The target was the cyclic di-GMP receptor atypical PilZ domain-containing protein from Thioalkalivibrio.

Target sequence: MTASEWSEYLGDDLRVSSALAVGPSDRALTDPGLAQRLIESLDLFDDTHPRSIPHEDESAPEIQRLEHKLDLLLHLVAESLHPARPAPVEATLSRHGIVLPAGTVPEDCDRLEIYLSRLLPQPCVLGVESPTTAGDVQLMRWADMEGSLREALGRWIFRLHRREIADKRQKVDAGHN

Starting minibinder sequence: MSRRRRREAERILRKFSLIMLFLELAKRESGGENGERYARFYRAFYEARRVFYEIFVDPGDISRDEVDRAFENIFRAAR

Here is the predicted structure of the unmutated complex.
């Protein structure tokens, strides 16, 4: 199945492939407002990773020190709240759907739990339409996804895409050194 | 306060709010000793956030040492 045949599930919108801790869930669906807040919170952690964007030393030292302490506390809270996560799988997702390796979820799966970040202590549980297995992948559309949540997901996917492009440029530049 | 410092302070306040949200959710789903531990953790974060807010958004007499002590109380409450 080609990427163009995936458009029935992922749409024509931007899609991103990433190793993602995701699996089937029997938990209650996350309230759409809460799911939106969890997804939107992911921008708070973008600065904790190496970036190609120049980092200025002009930030006030006391604010940086306090933020580092807060990040440590957030990590401790997250570790205290969740047990083992599922092993990451190669996922391709858009604001309309998700593609997973075949065998990741049962045929009657109606929801996924997605661990958006190691710093978030709870998974986001989203509804999916029944999976379709095609070759070595399973394809699903998001079920009954509220519009503001879909847009938050799209913004997150855009940030992941921008990061992927920046990482490629950094690897190329490092190869010339 | 400069525009850059204001953005940084708001980012930290958002992190406090996120942590407190997670602790409230964990408290609701937990009982007994775990629920009480999360409630203590929540109160410690609430006090640290109040101290931070008074220094950076609505300046008062609270010193940097008071902020550091508030964070120490959070670490102590975790154990």
């Amino acid at each position: 199945m080609t990427a163009s045949e995936w458009s029935e599930y992922l749409g024509d919108d931007l899609r991103v492939s990433s190793a993602l801790a995701v699996g089937p869930s029997d938990r209650a669906l996350t309230d759409p407002g809460l799911a939106q807040r969890l997804i939107e919170s992911l921008d708070l952690f973008d600065d904790t990773h190496p970036r190609s964007i120049p980092h200025e030393d002009e930030s006030a030292p006391e604010i940086q020190r306090l933020e580092h302490k807060l990040d440590l506390l957030l990590h401790l809270v997250a570790e205290s709240l969740h047990p083992a996560r599922p092993a990451p799988v190669e996922a391709t997702l858009s604001r309309h759907g998700i593609v997973l390796p075949a065998g990741t979820v049962p045929e009657d799966c109606d929801r996924l739990e997605i661990y958006l970040s190691r710093l978030l202590p709870q998974p986001c549980v989203l509804g999916v339409e029944s999976p379709t297995t095609a070759g070595d992948v399973q394809l699903m559309r998001w079920a009954d996804m509220e519009g503001s949540l879909r847009e938050a997901l799209g913004r997150w996917i855009f940030r992941l895409h921008r990061r992927e492009i920046a990482d490629k440029r950094q690897k190329v530049d490092a190869g010339h050194n | 306060m400069s525009r850059r410092r204001r953005r940084e302070a708001e980012r930290i306040l958002r992190k406090f709010s996120l942590i407190m949200l997670f602790l409230e959710l964990a408290k609701r789903e937990s009982g007994g000793e775990n629920g009480e531990r999360y409630a203590r953790f929540y109160r410690a974060f609430y006090e640290a956030r109040r101290v931070f807010y008074e220094i950076f958004v609505d300046p008062g007499d609270i010193s940097r040492d008071e902020v550091d002590r508030a964070f120490e109380n959070i670490f102590r409450a975790a154990r």

All structures and changes in binding described here were computed predictions, not measurements.

The first design made the replacement p.Glu29Lys in helix 1 of the starting binder, its parent, where the glutamate had hydrogen-bonded to target Gln122. Should it be adopted, the prediction ran, the target would be held about equally tightly. The lysine only grazed Gln122, which suggested that the hydrogen bond had been worth little. The parent was retained.

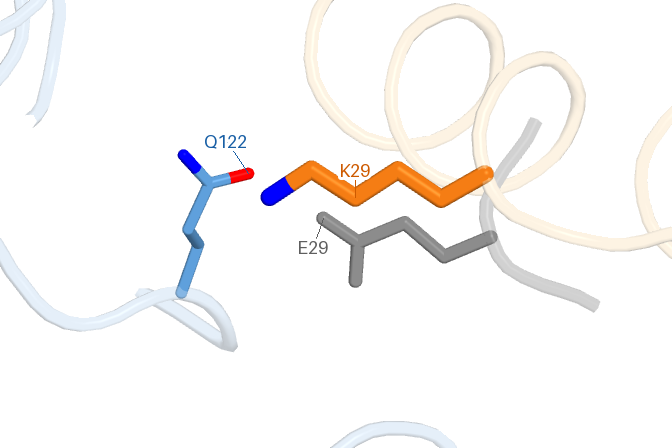
The replacement p.Glu29Lys beside target Gln122, with the old side chain in gray, the new one in orange and the target's residues in blue. The close-ups each come from a single predicted structure, whose polar contacts are dashed; the text follows the consensus of the predictions, so the two can differ.

The next design paired p.Arg11Glu in helix 1 with p.Ile74His in helix 3. Binder Arg11 had formed a salt bridge with target Glu67 and a hydrogen bond to the backbone of target Leu44, while the isoleucine had touched target Leu73. Frankly, this mutant looked like a large step backward in predicted binding. It could not be placed reliably on the target. Charge repulsion at Glu67 and a polar ring against Leu73 were both plausible causes.

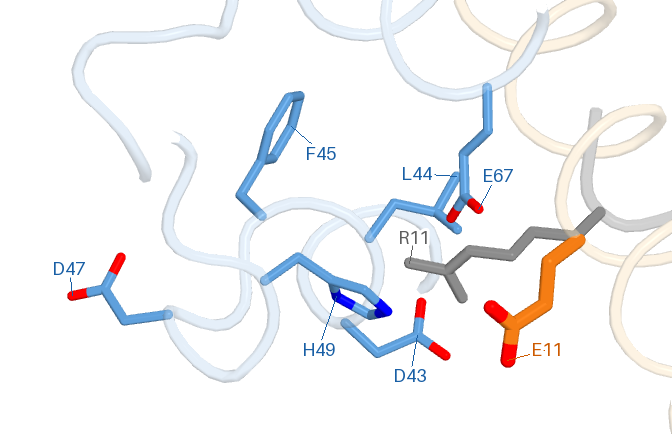
The site of p.Arg11Glu, with target Asp43, Leu44, Phe45 and Glu67.

Another design combined p.Arg4Lys, p.Arg11His and p.Leu21Asn in helix 1 with p.Phe52Asn in helix 2. The arginines had paired with target Glu58 and Glu67, respectively; the leucine had met target Arg37, and the phenylalanine target Leu66. If these replacements were made, binding was expected to be far poorer. No dependable bound structure emerged. Losing a salt bridge and hydrophobic surface together may have been responsible.

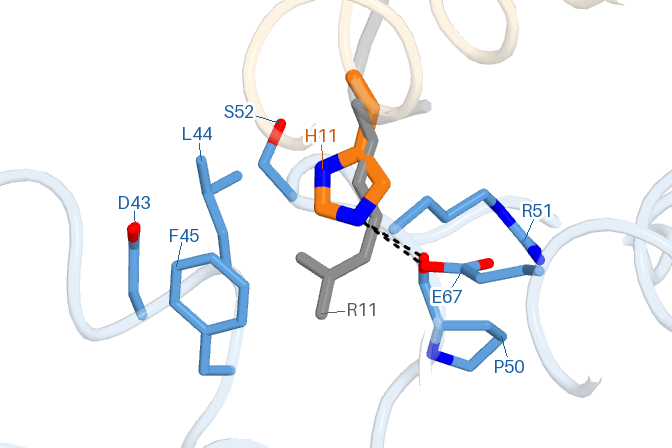
The replacement p.Arg11His near target Leu44, Arg51 and Glu67.

Consider p.Lys15His, in helix 1. The lysine had lain against target Leu44 and Leu70 and formed salt bridges with target Glu67 and Asp71. Relative to the parent, predicted affinity was sharply lowered, and the binder's position became uncertain. Histidine, being shorter and mostly uncharged, probably could not reach past the leucines to satisfy the acids.

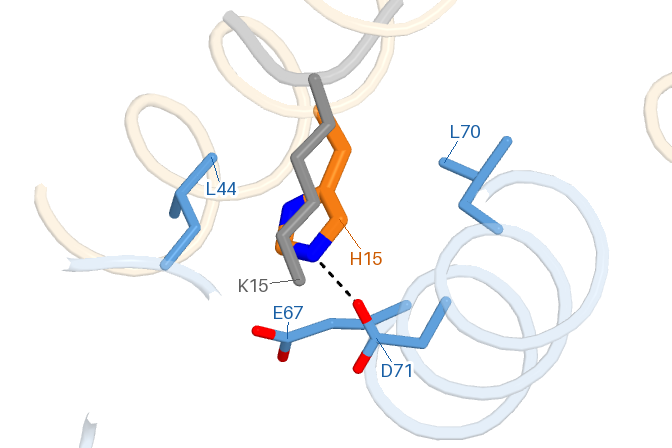
The replacement p.Lys15His among target Leu44, Glu67, Leu70 and Asp71.

Helix 1 next received p.Glu8Leu, p.Ile19Arg, p.Phe22Tyr and p.Leu25Ala. On the target, the glutamate had touched Ser59 and Ile63; the isoleucine, Leu70 and Leu74; the phenylalanine, Leu38, Leu120 and Pro121; and the leucine, Leu34. Should this set be adopted, the model indicated, the target would be held much more weakly. No trustworthy arrangement was found. Forcing a charged arginine among leucines was one likely cause, though it was not tested separately.

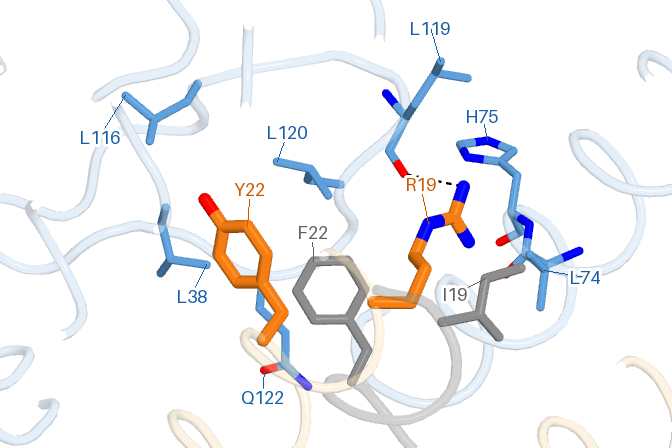
The replacements p.Phe22Tyr and p.Ile19Arg, with target Leu38, Leu74 and Leu120.

The replacement p.Arg4Asn removed the arginine near the start of helix 1 that had paired with target Glu58. In the prediction, this mutant honestly looked like a wash. The asparagine rested against target Ile53 instead, so the salt bridge appeared dispensable. The parent stayed unchanged.

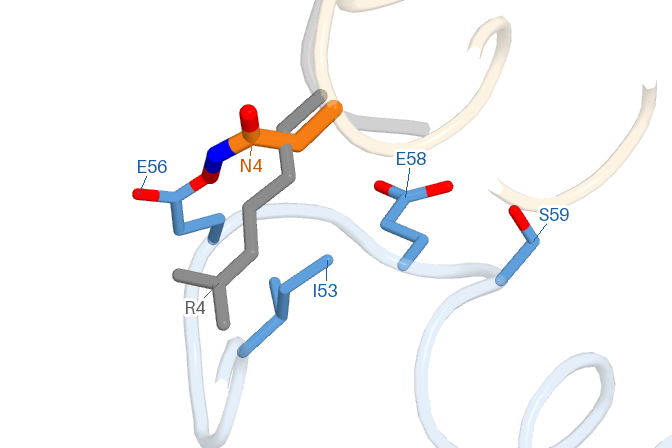
The site of p.Arg4Asn, with target Ile53, Glu56, Glu58 and Ser59.

The following design joined p.Phe22Val, at the ring lying against target Leu38, Leu120 and Pro121, to p.Asp68Ile, at a helix 3 acid paired with target Arg65 and Lys69. If both were made, binding was predicted to be poorer. The valine reached only Pro121, the isoleucine found no lasting partner, and binder Phe71 lost touch with target Lys69 and Leu70. Either the smaller side chain or the missing charge could have explained the decline.

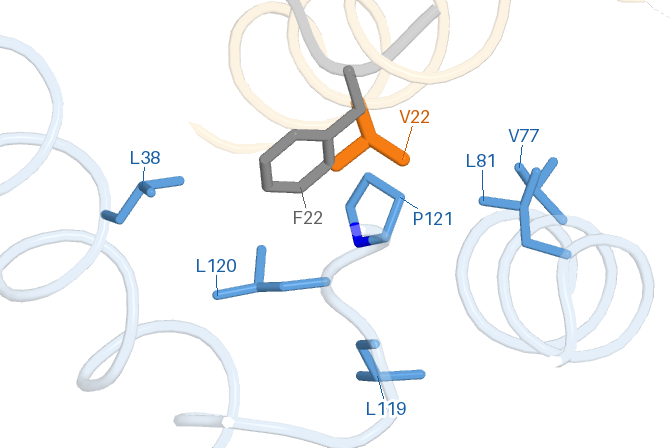
The replacement p.Phe22Val near target Leu38, Leu120 and Pro121.

Consider next p.Arg4Gln, another replacement of the arginine paired with target Glu58. Computed affinity was neither appreciably raised nor lowered, and the parent was kept. The glutamine merely brushed target Asp57, and binder Arg11 came near the similarly charged target Arg51. Again the salt bridge to Glu58 seemed to matter little.

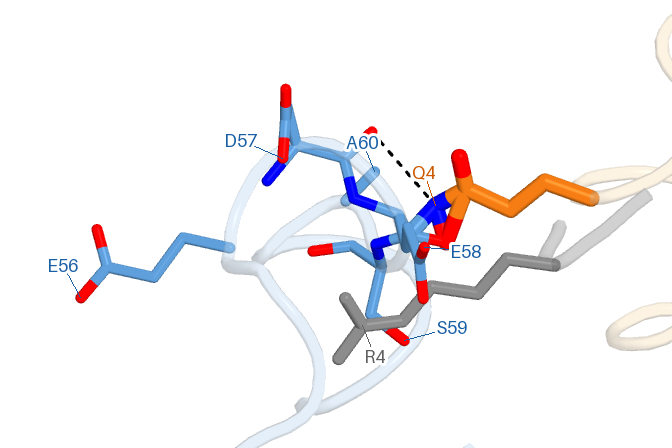
The replacement p.Arg4Gln beside target Asp57, Glu58 and Ser59.

In helix 2, p.Gly35Ala added a methyl group to a residue with no persistent target contact. Should it be adopted, the calculation indicated, the target would be held far more tightly. The alanine also stayed clear of the target, but contacts shifted elsewhere. Binder Lys15 gained a hydrogen bond to the backbone of target Leu44, and binder Ile19 and Phe22 reached target Phe45 and Leu34, respectively. Losses included the salt bridge from binder Asp68 to target Arg65. Alanine favors a helix much more than glycine does, so it may have steadied the fold behind the interface. This design became the parent.

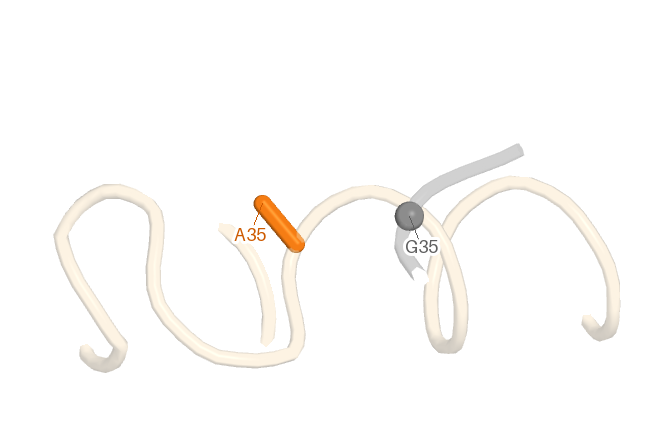
The replacement p.Gly35Ala, with no target residue near enough to be drawn.

The new parent received p.Arg5His, p.Glu8Leu and p.Leu25Thr in helix 1 and p.Arg37Gln in helix 2. Binder Arg5 and Glu8 had touched target Ile63, the leucine had met target Leu34, and binder Arg37 had hydrogen-bonded to target Ser80. In truth, the modelled mutant looked like a step backward. The binder shifted, and although its new leucine still met Ile63, the histidine, threonine and glutamine made little or no contact. Weaker anchoring at both ends of the interface was a possible reason.

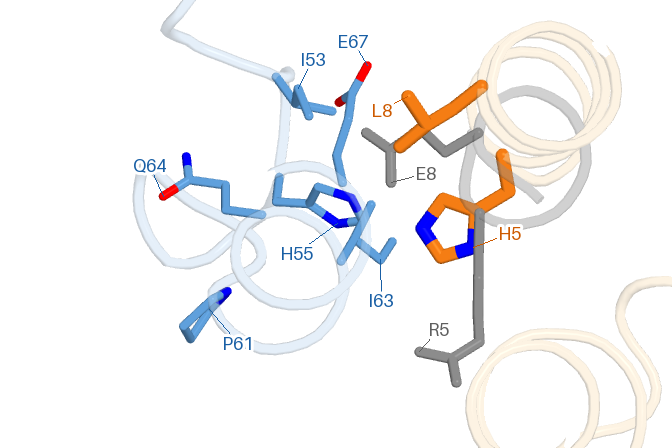
The replacements p.Glu8Leu and p.Arg5His, with target Pro61, Ile63 and Gln64.

The replacement p.Phe22Asp exchanged a ring that now nestled among target Leu34, Arg37, Leu38, Ser41, Leu120 and Pro121. If it was made, modelled binding was likely to be much poorer. No reliable complex was obtained. A small, charged side chain presumably left this largely hydrophobic pocket unfilled and was costly to withdraw from water.

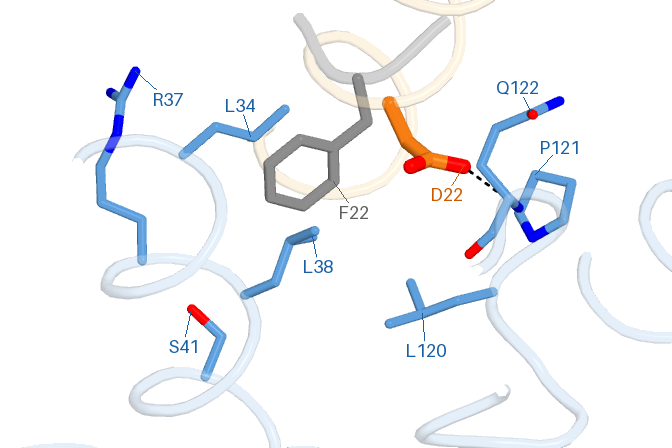
The replacement p.Phe22Asp among target Leu34, Leu38, Leu120 and Pro121.

Consider p.Arg5Glu, p.Leu21Glu, p.Ala26Glu and p.Arg37Lys together. In helix 1, the arginine had touched target Ile63, while the leucine and alanine had only skimmed target Arg37 and Gln122. The binder's own Arg37 had bonded to target Ser80. Relative to the parent, predicted affinity was raised. Binder Glu21 and Glu26 formed salt bridges with target Arg37 and Arg27, respectively, and binder Glu5 lay against target Ala60 and Ile63. The lysine preserved the bonds to Ser80 and reached target Leu81. Matching acids to the target's arginines plausibly helped, though no single replacement could be credited. All four were carried forward into the parent.

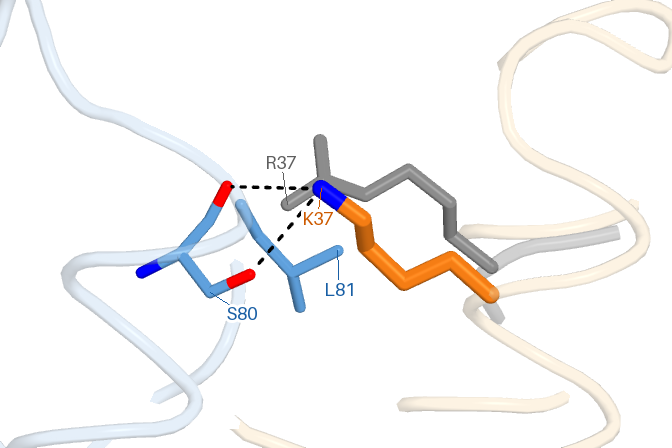
The replacement p.Arg37Lys beside target Ser80 and Leu81.

A design spanning all three helices carried p.Glu5Gln, p.Leu23Ala, p.Tyr38His and p.Val67Ala. On the target, the glutamate had met Ala60 and Ile63, the leucine Pro121, the tyrosine Leu81 and the valine Leu66. Were these adopted, the target was expected to be held far more weakly. The new side chains made glancing contact at most, the binder moved, and its Phe22 parted from target Arg37 and Ser41. Trimming several hydrophobic supports at once probably loosened the fit.

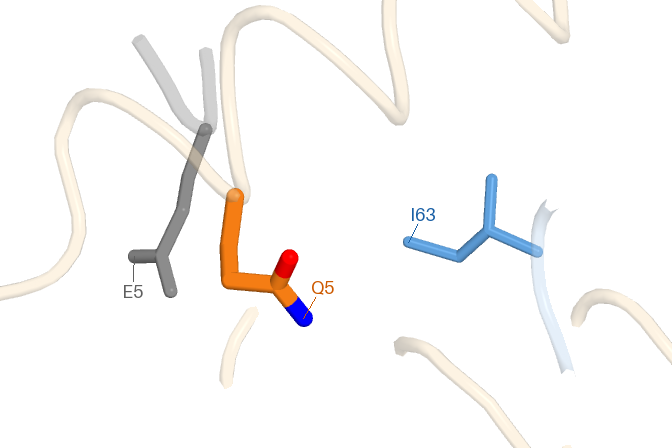
The replacement p.Glu5Gln near target Ile63, with the old binder superimposed on the new pose.

Next came p.Ile12Leu, p.Arg14Gly and p.Phe22Ile in helix 1, with p.Phe71Tyr in helix 3. The isoleucine had touched target Ile63 and Glu67, and the arginine target Leu44. Binder Phe22 had filled its pocket, and binder Phe71 had lain across target Leu66, Lys69, Leu70 and Leu73. Candidly, this mutant looked like a setback in predicted binding. The tyrosine kept those neighbors and bonded to the Leu66 backbone, and the new leucine also packed against that helix. However, binder Ile22 missed target Leu34, and binder Glu26 lost its salt bridge. A poorly filled pocket or a helix loosened by glycine may have outweighed the gains.

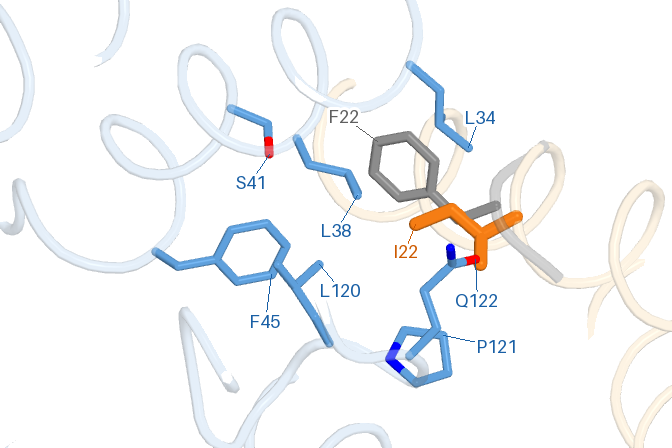
The replacement p.Phe22Ile among target Leu34, Leu38, Pro121 and Gln122.

Another design introduced p.Glu5Trp, p.Lys15Arg, p.Tyr38Trp and p.Phe56Leu. On the target, the glutamate had met Ala60 and Ile63, the lysine had bridged Glu67 and Asp71, the tyrosine had touched Leu81, and the helix 2 phenylalanine had covered Glu62, Ile63 and Leu66. If all were made, binding was predicted to be far poorer. The arginine retained the salt bridges and both tryptophans found partners, but binder Leu56 made no lasting contact and binder Phe22 lost part of its packing. Those losses may have contributed, although the contacts did not fully explain so large a fall.

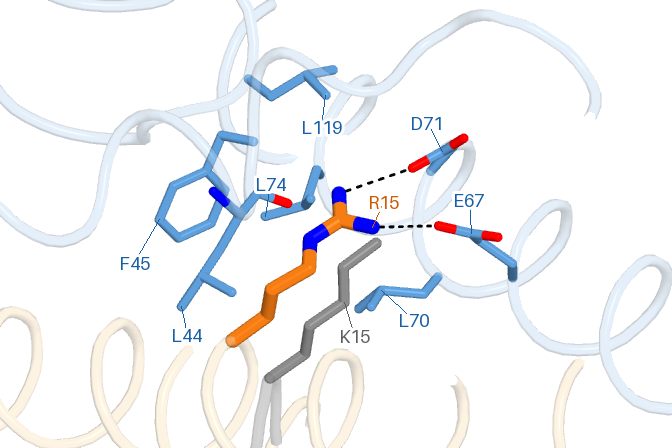
The replacement p.Lys15Arg, with target Leu44, Phe45, Glu67, Leu70 and Asp71.

Consider p.Ile12Val in helix 1 with p.Phe75Tyr in helix 3. The isoleucine had touched target Ile63 and Glu67, and the phenylalanine target Leu73 and Leu76. Relative to the parent, computed affinity was raised. The valine kept only Glu67, the tyrosine kept the leucines, and binder Lys15 regained its packing against Glu67. A smaller neighbor may have let the lysine settle, but the contacts offered no firm explanation. The design with both replacements became the parent.

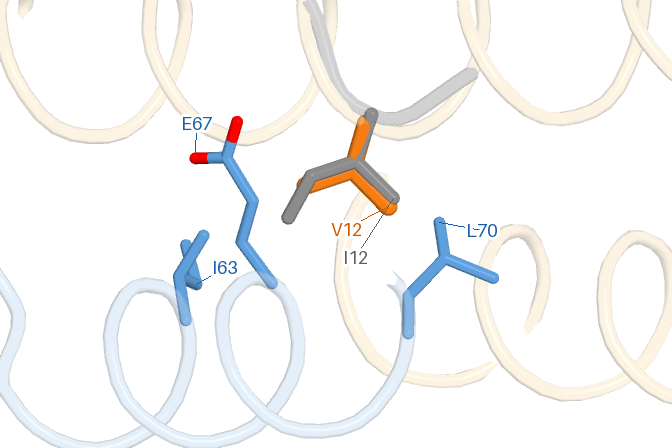
The replacement p.Ile12Val near target Ile63, Glu67 and Leu70.

In helix 3, p.Asp68Met exchanged an acid that in this parent was paired with target Arg65. Should it be adopted, the model suggested, the target would be held about as tightly as before. The methionine leaned on target Lys69, so either new packing offset the lost salt bridge or neither mattered much. The parent was retained.

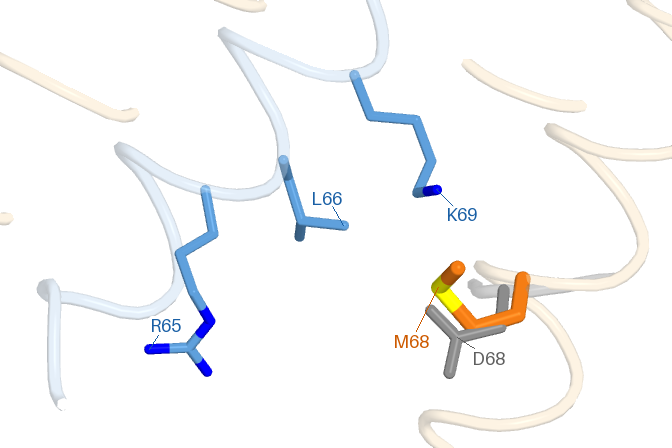
The replacement p.Asp68Met beside target Arg65, Leu66 and Lys69.

Helix 1 then received p.Ala9Leu, p.Arg14Val, p.Lys15Leu and p.Glu21Trp. On the target, the alanine had grazed Ile63, the arginine had touched Leu44, the lysine had paired with Glu67 and Asp71, and the glutamate with Arg37. Honestly, the mutant looked like a long step backward in the prediction. It had no well-defined position on the target. Leaving the target's acids without their lysine was a likely contributor, consistent with p.Lys15His, though the other replacements may have shared the blame.

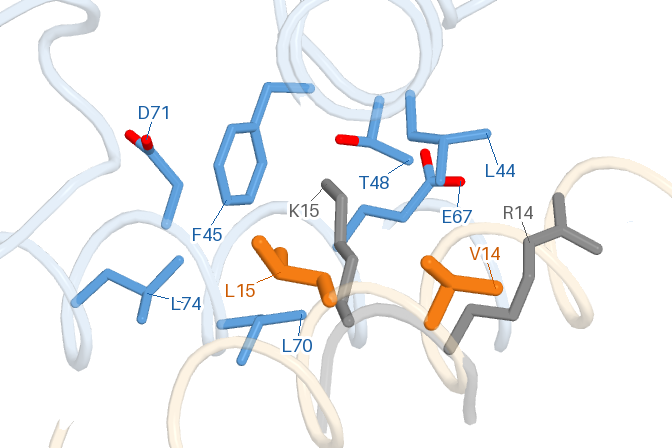
The replacements p.Lys15Leu and p.Arg14Val, with target Leu44, Phe45, Glu67 and Asp71.

The best design overall carried p.Arg5Glu, p.Ile12Val, p.Leu21Glu, p.Ala26Glu, p.Gly35Ala, p.Arg37Lys and p.Phe75Tyr. It was predicted to bind far better than the starting binder, through a confidently modelled interface.

Final sequence: MSRRERREAERVLRKFSLIMEFLELEKRESGGENAEKYARFYRAFYEARRVFYEIFVDPGDISRDEVDRAFENIYRAAR

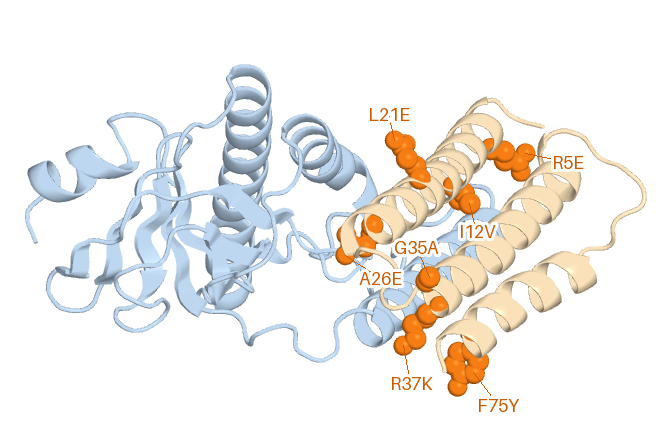
The whole final complex, with the target in pale blue, the binder in pale orange and the side chains that differ from the start as orange spheres.

The predictions favored a binder with Lys15 reaching target Glu67 and Asp71, and Phe22 filling the pocket lined by target Leu34, Leu38, Leu120 and Pro121. Every design that altered either fared worse, although only p.Lys15His and p.Phe22Asp were tested alone. Around these anchors, the favored binder covered the target helix from Leu66 to Leu81 with hydrophobic, mostly aromatic side chains, including its own Phe16, Ile19, Tyr38, Phe41, Phe45, Phe52, Phe56 and Phe71.

The clearest predicted gain came from alanine in place of glycine at binder position 35, away from the contact surface. Glutamates at binder positions 21 and 26, facing target arginines, were favored as a group with binder Glu5 and Lys37, and binder Val12 and Tyr75 were favored as a pair. Binder positions 4, 29 and 68 tolerated the single replacements tried. The predictions argued against charge in the hydrophobic pocket and against giving up the anchoring lysine, and, less directly, against replacing binder Arg11 or shrinking several hydrophobic side chains at once.